# Designing an antibody Fv against a DUF302 domain-containing protein from Bacteroidota

Target sequence: MENDFLLPVTFQGKEREFPVRFLNYGYSSKLEVEIDGTKILFEPDEERNWRALISYEDLVANKNISRELLEAVAGVIEEITK

Starting Fv, numbered sequentially along each chain: VH: QVQLQESGPGLVAPSQSLSITCTVSGFLLKLAKINWVRQPPGKGLEWLGMIQVLGRTGYNSALKSRLSISKDNSKSQVFLKMNSLHTDDTARYYCARAVGNTKLYWGQGTTLTVSS VL: DIVLTQSPASLSASVGETVTITCRASGNAGNILAWYQQKQGKSPQLLVYYASNLADGVPSRFSGSGSGTQYSLKINSLQPEDFGSYYCQHSEIYSLTFGGGTKLEIK

Here is the predicted structure of the unmutated complex.
């Protein structure tokens, strides 16, 4: 897909790179971010703030994927999409 | 359709500087990681450097003192500058877009000859 | 930085043969390893990414394998269009490395 890219994110003093895909769902667009093999969807709100779409159960099950990491990823998405 | 097109001076004298422009289309440059790679005649591929999505750069350590990579997202252009040219810098120069893990999409390349 | 040592540097084979090209990394490449084919006068073309994933449109006679520091590209039932140069490649967030290349020639 021509819209795929690599997103650089600094978290806890370390910089990592995550594959991202654009997903189009008709009424809205989402970004699929791959973190350690797990694909996590991000969605903008009406104010263009981005949030991860992940259940509490999935967050608990993926101990390498913290809420704080997801917030850092969302922050970079917001920076590049303005 | 994704395209990368390199353009440069073709022929340059030793000790002068090289400036090559990579013009891209079919994707947003501001979302792209762009690499520069060269290939001397009859030889292998040599990575020169790259520019990340947010504008930070990385360079081949052997060439770092002579290289500068920059971009203009509004013009969809990436620039390679190399100072203090030698005849050994004669090569075909490519820009390449990085997508996903390890995928590169290449331009056609442009030939630079460094000769008196 | 990780250094990639590719072997052999050149290889002669007949149509129909199976060939294997190897790429050794100086440290764990974490399967961040791709293979490219380059025909004379052309830009490199992606064959394999993430060590073993075949790129779209690449014939199934190509396969990649390996992990850690040892990687291989295998070409089964060699065809006339497979002759050319092959390169392995590793990337990191601010660097990228190529193997020295393998020239595959018709016997």
């Amino acid at each position: 897909m021509e819209n795929d890219f690599l997103l650089p994110v600094t978290f806890q003093g370390k910089e990592r790179e995550f594959p991202v895909r654009f997903l189009n769902y008709g009424y809205s667009s989402k970004l699929e971010v791959e973190i350690d093999g797990t694909k996590i969807l991000f969605e903008p709100d009406e104010e263009r703030n981005w949030r991860a779409l992940i259940s509490y159960e999935d967050l608990v099950a993926n101990k390498n994927i913290s809420r704080e990491l997801l917030e850092a990823v969302a922050g970079v998405i917001e920076e590049i999409t303005k | 359709q994704v395209q990368l097109q390199e353009s440069g001076p073709g022929l340059v004298a030793p000790s002068q500087s090289l400036s090559i422009t990579c013009t891209v289309s079919g994707f947003l440059l501001k979302l792209a990681k762009i690499n520069w790679v060269r290939q001397p005649p009859g030889k292998g591929l040599e990575w020169l450097g790259m520019i990340q999505v947010l504008g930070r750069t990385g360079y081949n350590s052997a060439l770092k003192s002579r290289l500068s990579i920059s971009k203009d997202n509004s013009k969809s252009q990436v620039f390679l500058k190399m100072n203090s040219l030698h005849t050994d810098d004669t090569a075909r120069y490519y820009c390449a877009r990085a997508v996903g893990n390890t995928k590169l999409y290449w331009g056609q390349g442009t030939t630079l000859t460094v000769s008196s | 930085d990780i250094v990639l040592t590719q072997s052999p540097a050149s290889l002669s084979a007949s149509v129909g043969e199976t060939v294997t090209i190897t790429c050794r990394a100086s440290g764990n490449a974490g399967n961040i390893l791709a293979w490219y084919q380059q025909k004379q006068g052309k830009s490199p073309q992606l064959l394999v990414y993430y060590a073993s994933n075949l790129a779209d449109g690449v014939p199934s006679r190509f396969s990649g394998s390996g992990s850690g520091t040892q990687y291989s590209l295998k070409i089964n039932s060699l065809q006339p269009e497979d002759f050319g140069s092959y390169y392995c490649q590793h990337s990191e967030i601010y660097s990228l490395t190529f193997g020295g290349g393998t020239k595959l020639e018709i016997k």

Every structure here is computed, and every binding outcome is judged from those models rather than measured.

## Variant 1

VH Leu31 rests against target Phe5, Phe22 and Ile80, and VH Val99 against target Asp4. Should swapping leucine 31 to proline and valine 99 to asparagine be avoided?

No, predicted binding improves, and this variant becomes the parent, the design that later swaps build on. Pro31 keeps only Phe5, and Asn99 merely grazes the target. However, VH Lys30 now reaches target Ile80 and Lys82 in new ways, and VH Arg97 gains a salt bridge with Asp4. The benefit may come through these neighbours, though neither swap can be credited alone.

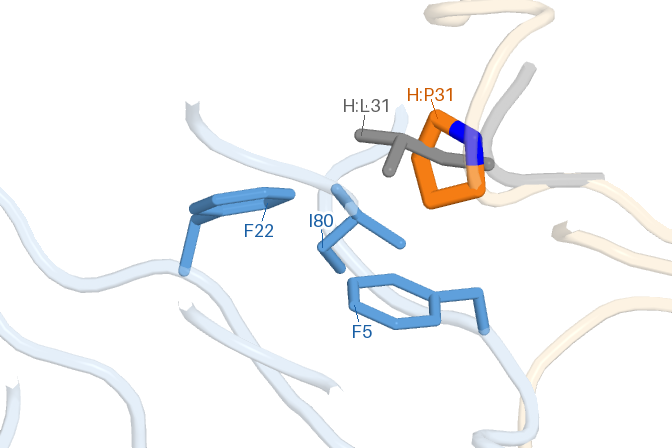
VH leucine 31 to proline beside target Phe5, Phe22 and Ile80, with the old side chain gray, the new one orange and target residues blue. Only one of the repeated predictions is pictured each time, with dashes for its possible hydrogen bonds; a bond that most other predictions lack is treated as absent in the text.

## Variant 2

In VH, lysine 30 goes to leucine, proline 31 to tryptophan, leucine 54 to valine and tyrosine 105 to lysine. The old residues meet target Ile80 and Lys82, Phe5, Glu79 and, faintly, Glu2, respectively. Keep or toss?

Toss; predicted binding worsens. Trp31 covers a broad hydrophobic patch, and Val54 meets target Pro8 and Ile80. But Leu30 cannot keep lysine's hydrogen bond, and polar links to target Glu15 and Asp4 disappear. The extra packing apparently fails to repay those losses.

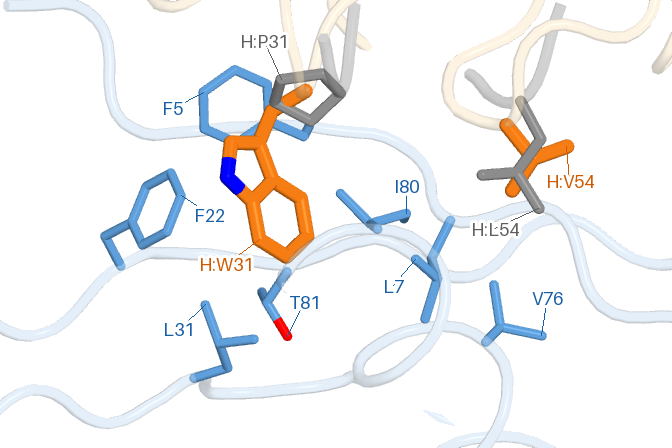
VH proline 31 to tryptophan and leucine 54 to valine, with target residues including Phe5, Phe22 and Ile80.

## Variant 3

VH Asn99 lightly brushes target Asp4, Phe5 and Leu6. Is the asparagine 99 to histidine variant going to bind worse?

Yes, far worse by prediction, so the parent stays. The model cannot place this variant reliably, leaving no contacts to interpret. One possibility is that a ring fits poorly where the smaller valine and asparagine both fit.

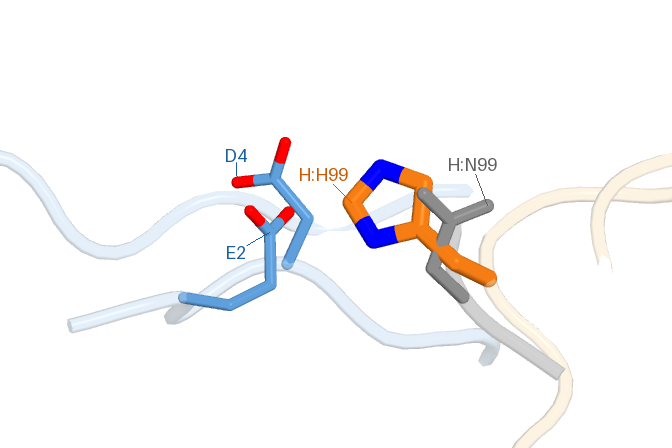
VH asparagine 99 to histidine, with target Glu2 and Asp4.

## Variant 4

VH Thr102, in CDR-H3, just reaches target Leu6. If we swap threonine 102 to arginine, do we lose affinity?

No, we are predicted to gain it, and this is the new parent. Arg102 lies against Leu6 and forms a salt bridge with target Glu17, while VH Gln52 picks up target Pro8. Arginine probably suits the spot because its long stem can cover a hydrophobic residue while its charged tip reaches an acid.

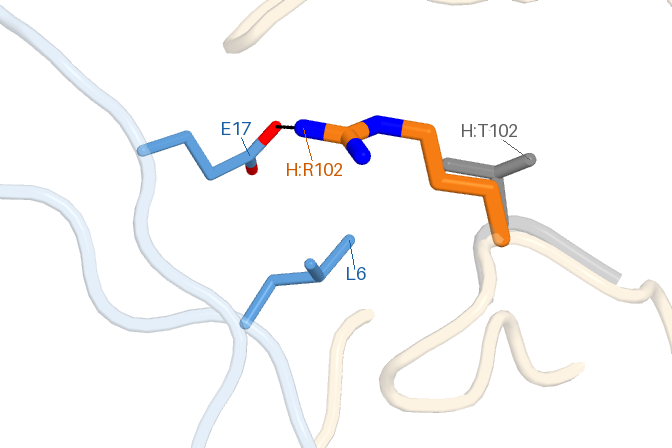
VH threonine 102 to arginine, with target Leu6 and Glu17.

## Variant 5

VL Glu92 makes only glancing contact with target Glu17. Should glutamate 92 to aspartate be avoided?

Not necessarily; it is neutral in the model, and the parent is unchanged. Asp92 keeps the same charge and the same faint contact, so shortening it probably alters little.

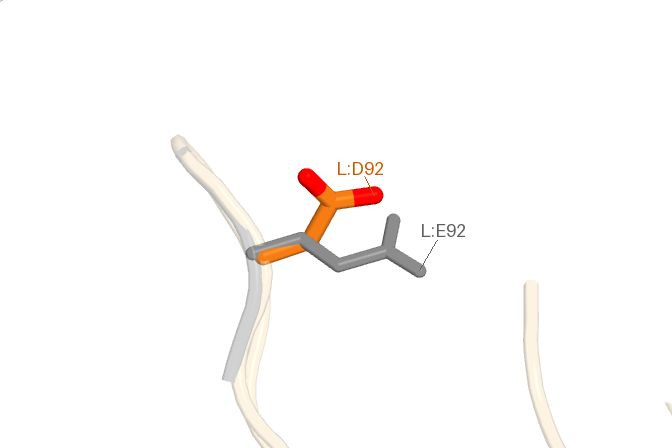
VL glutamate 92 to aspartate, with no target residue near enough to draw.

## Variant 6

VL Ile32, in CDR-L1, has no consistent contact with the target. Isoleucine 32 to valine: keep or toss, binding-wise?

Either, since predicted binding is about the same; the parent keeps isoleucine. Val32 also stays clear of the target, so the missing methyl group presumably costs nothing.

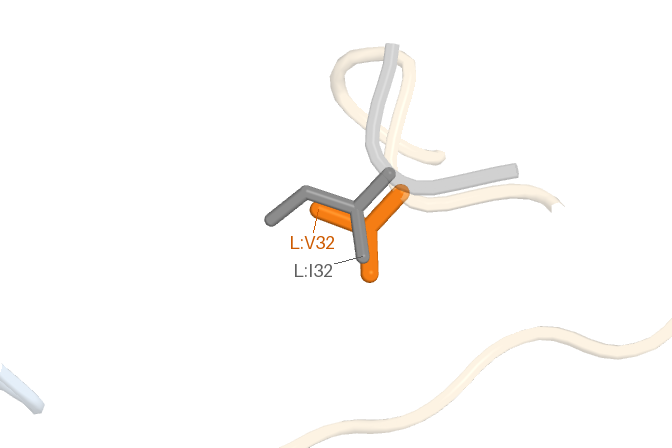
VL isoleucine 32 to valine, with no target residue near enough to draw.

## Variant 7

VH Leu28 skims the target's N-terminal Met1. Is the leucine 28 to glutamate variant going to bind worse?

No, it is expected to bind about equally, and the parent stands. Glu28 skims Met1 too. This position seems peripheral enough to accept either a hydrophobic or an acidic side chain.

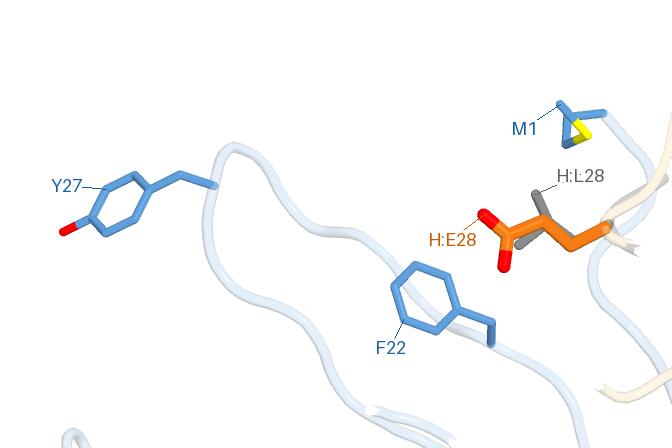
VH leucine 28 to glutamate, with target Met1, Phe22 and Tyr27.

## Variant 8

VH Leu28 grazes target Met1, Lys30 holds Ile80, Pro31 touches Phe5, and the Gly100 backbone hydrogen-bonds to Asp4. If we swap leucine 28 to proline, lysine 30 to tyrosine, proline 31 to threonine and glycine 100 to arginine, do we lose affinity?

Yes, predicted affinity falls, and the swaps are dropped. Pro28, Tyr30 and Thr31 all contact their predecessors' partners. Arg100 bridges to target Glu34 but sits near the like-charged Arg21. Hydrogen bonds vanish at VH 30 and 100 and between VL Tyr94 and target Glu15. Those losses and the repulsion could each contribute.

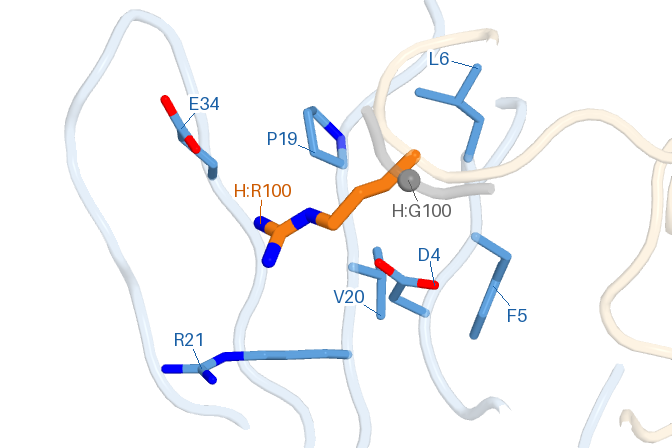
VH glycine 100 to arginine, with target residues including Asp4, Arg21 and Glu34.

## Variant 9

VH Leu54 contacts target Glu79 and Ile80, and VH Arg102 contacts Leu6 and Glu17. VL Glu92 grazes Glu17, while VL Ile93 lies on Pro8, Glu15 and Glu17. Should we avoid combining VH leucine 54 to isoleucine and arginine 102 to lysine with VL glutamate 92 to phenylalanine and isoleucine 93 to leucine?

Yes, predicted binding drops sharply, so the parent stays. Ile54 loses Ile80, Leu93 trades Pro8 for Arg16, and Phe92 finds no partner, although Lys102 keeps both of arginine's contacts. These modest changes do not explain so large a fall.

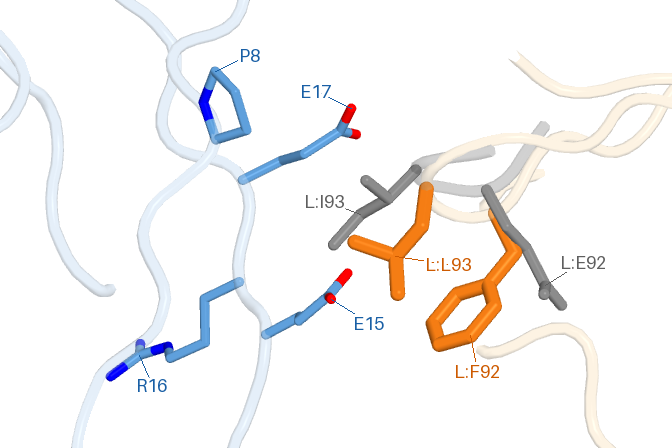
VL isoleucine 93 to leucine and glutamate 92 to phenylalanine, with target Pro8, Glu15, Arg16 and Glu17.

## Variant 10

VL Gly30 sits away from the target, and VL Glu92 brushes target Glu17. Glycine 30 to asparagine with glutamate 92 to aspartate: keep or toss?

Either; computed binding hardly moves, and the parent is retained. Neither new residue adds a contact, which likely explains the result. Elsewhere, VH Phe27 gains target Glu2 while VH Lys30 loses its packing against Ile80.

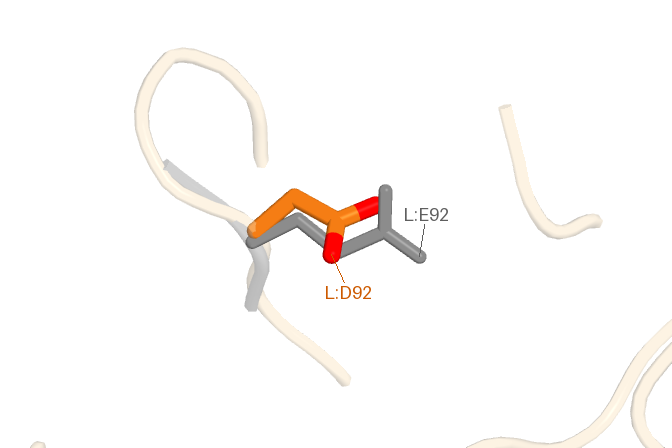
VL glutamate 92 to aspartate, with no target residue close enough to show.

## Variant 11

VH Arg56 forms a salt bridge with target Glu15, the VH Gly100 backbone bonds to Asp4, and VH Asn101 and VL Glu92 graze Asp4 and Glu17, respectively. The swaps are VH arginine 56 to phenylalanine, glycine 100 to serine and asparagine 101 to histidine, plus VL glutamate 92 to aspartate. Is this variant going to bind worse?

No, better by prediction, and it becomes the parent. Ser100 keeps the backbone bond, adds a side-chain hydrogen bond to Asp4, and nestles against target Phe5 and Pro19. Phe56 exchanges the salt bridge for packing on target Pro8, while His101 makes no lasting contact. Since Asp92 was neutral alone, Ser100 and Phe56 are the likeliest contributors, though neither is tested separately.

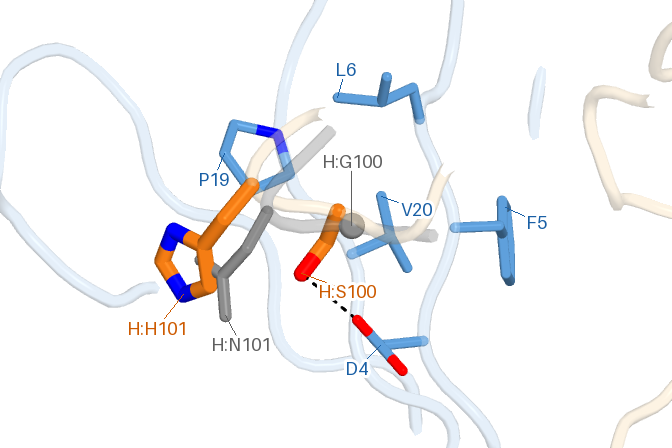
VH glycine 100 to serine and asparagine 101 to histidine, with target residues including Asp4, Phe5 and Pro19.

## Variant 12

VH Gly26 shares a backbone hydrogen bond with target Glu2, and VL Ile93 lies along Glu15, Arg16 and Glu17. If we swap glycine 26 to tyrosine and isoleucine 93 to methionine, do we lose affinity?

Yes, modelled affinity declines, and the parent holds. Tyr26 preserves the backbone bond and Met93 adds target Pro8, but VL Tyr94 loses its hydrogen bond to Glu15. Methionine may disturb its neighbour, though Tyr26 cannot be ruled out.

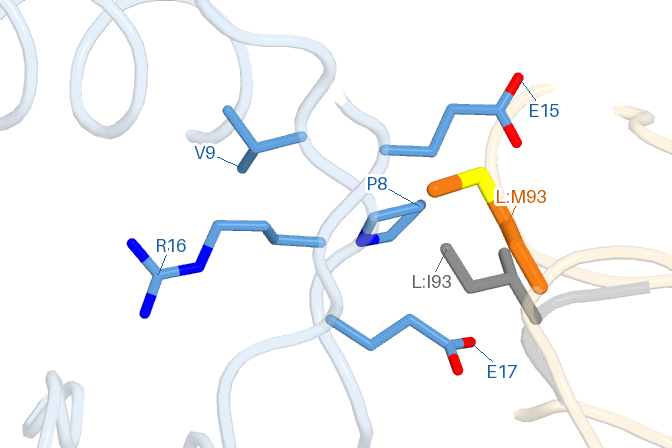
VL isoleucine 93 to methionine, with target residues including Pro8, Glu15 and Glu17.

## Variant 13

VH Tyr105 only brushes target Glu2. Should tyrosine 105 to lysine be avoided?

Not necessarily; the prediction is neutral, and the parent keeps tyrosine. Lys105 finds no stable partner, while VH Leu28 gains a backbone bond to Glu2. This suggests that the other swaps caused the decline in variant 2.

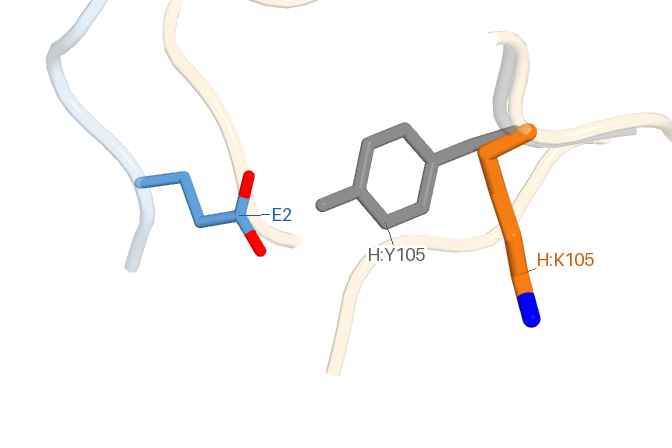
VH tyrosine 105 to lysine, with target Glu2.

## Variant 14

VH Val53 sits against target Pro8 and Ile80. VH Arg97 makes salt bridges with target Glu2 and Asp4 and bonds to the Asp4 backbone. Valine 53 to phenylalanine with arginine 97 to methionine: keep or toss?

Toss; predicted binding is much worse. Uncharged Met97 loses all those polar links. Phe53 leaves Pro8 for the target's Val76, Glu79 and Ile80, and VH Leu54 and Phe56 lose their packing. Both the missing charge and crowding in CDR-H2 are plausible causes.

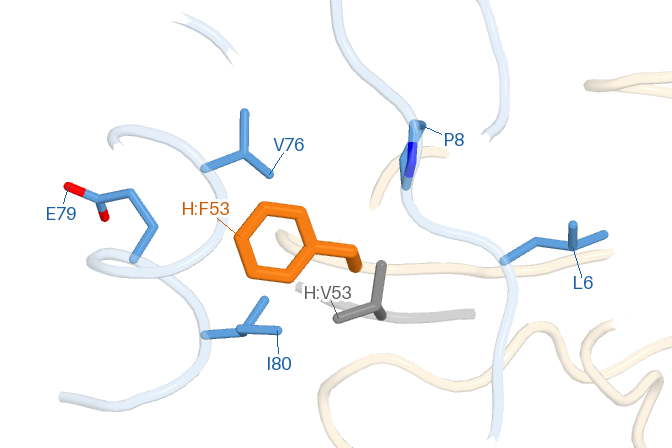
VH valine 53 to phenylalanine, with target residues including Pro8, Val76, Glu79 and Ile80.

## Variant 15

VH Phe27 rests on target Glu2, and VH Leu28 skims Met1 and Glu2. Is a variant with phenylalanine 27 to proline and leucine 28 to asparagine going to bind worse?

Yes, the model makes it far worse, and the parent stays. Pro27 loses contact and Asn28 only grazes target Asn3. VH Gly26 and Lys30 also lose their hydrogen bonds to the target backbone. Because position 28 tolerated glutamate, proline reshaping CDR-H1 is the stronger suspect.

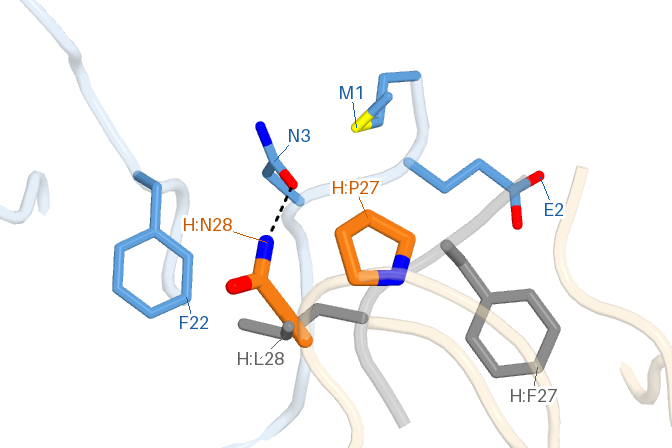
VH leucine 28 to asparagine and phenylalanine 27 to proline, with target Met1, Glu2, Asn3 and Phe22.

## Variant 16

VH Gly26, Phe27, Arg97 and Ser100 together grip target Glu2 and Asp4. If we swap glycine 26 to aspartate, phenylalanine 27 to glutamate, arginine 97 to histidine and serine 100 to tryptophan, do we lose affinity?

Yes, predicted affinity falls steeply, and the swaps are discarded. No dependable complex emerges, so any reason is tentative. The swaps add acids near an acidic stretch, remove its positive partner and put a bulky ring where serine fitted.

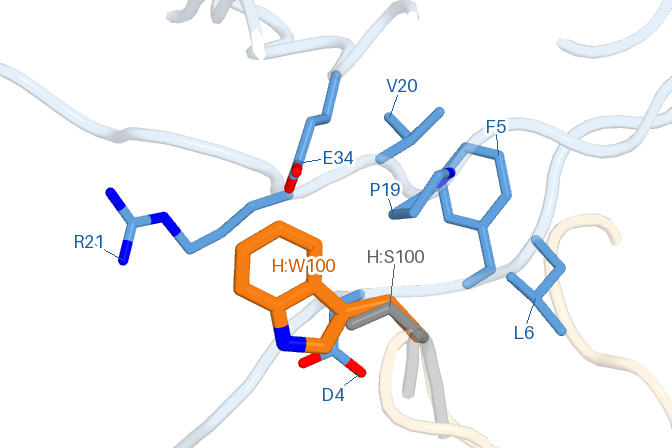
VH serine 100 to tryptophan, with target residues including Asp4, Phe5 and Pro19.

## What this target wants

Variant 11 is the best design, carrying the swaps from variants 1, 4 and 11. It is predicted to bind far better than the start, with a confidently modelled interface.

Final Fv: VH: QVQLQESGPGLVAPSQSLSITCTVSGFLLKPAKINWVRQPPGKGLEWLGMIQVLGFTGYNSALKSRLSISKDNSKSQVFLKMNSLHTDDTARYYCARANSHRKLYWGQGTTLTVSS VL: DIVLTQSPASLSASVGETVTITCRASGNAGNILAWYQQKQGKSPQLLVYYASNLADGVPSRFSGSGSGTQYSLKINSLQPEDFGSYYCQHSDIYSLTFGGGTKLEIK

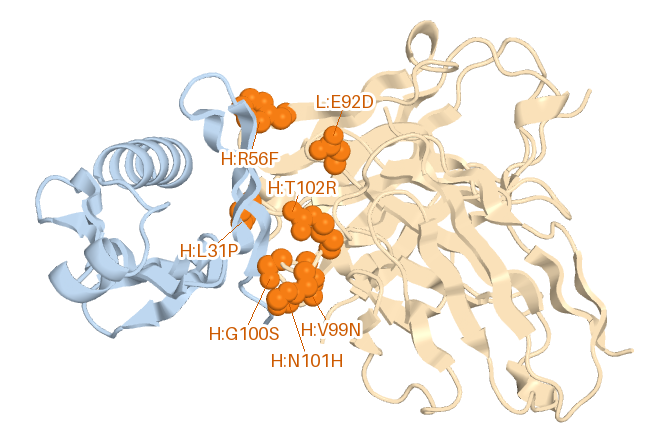
The whole final complex, with the target pale blue, the Fv pale orange and side chains that differ from the start as orange spheres.

The predictions favor positive charges facing the target's acids: VH Arg97 for Glu2 and Asp4, and VH Lys33 and Arg102 for Glu17. Arg102 is the only gain shown by a single swap. They also favor hydrogen bonds from a small VH Ser100 to Asp4, from VL Tyr94 to Glu15, and from VH Gly26 and Lys30 to the target backbone.

Hydrophobic side chains complete the modelled interface: VH Pro31 on target Phe5, VH Val53, Leu54 and Phe56 around Pro8 and Ile80, VH Phe27 on Glu2, and VL Ile93 along Glu15 to Glu17. VH 28 and 105 and VL 30, 32 and 92 accept at least some change.

The clearest thing to avoid is histidine at VH 99. On evidence from combined swaps only, the predictions also disfavor replacing VH Arg97 or Lys30, proline at VH 27, large side chains at VH 31, 53 or 100, and extra packing bought at the cost of existing hydrogen bonds.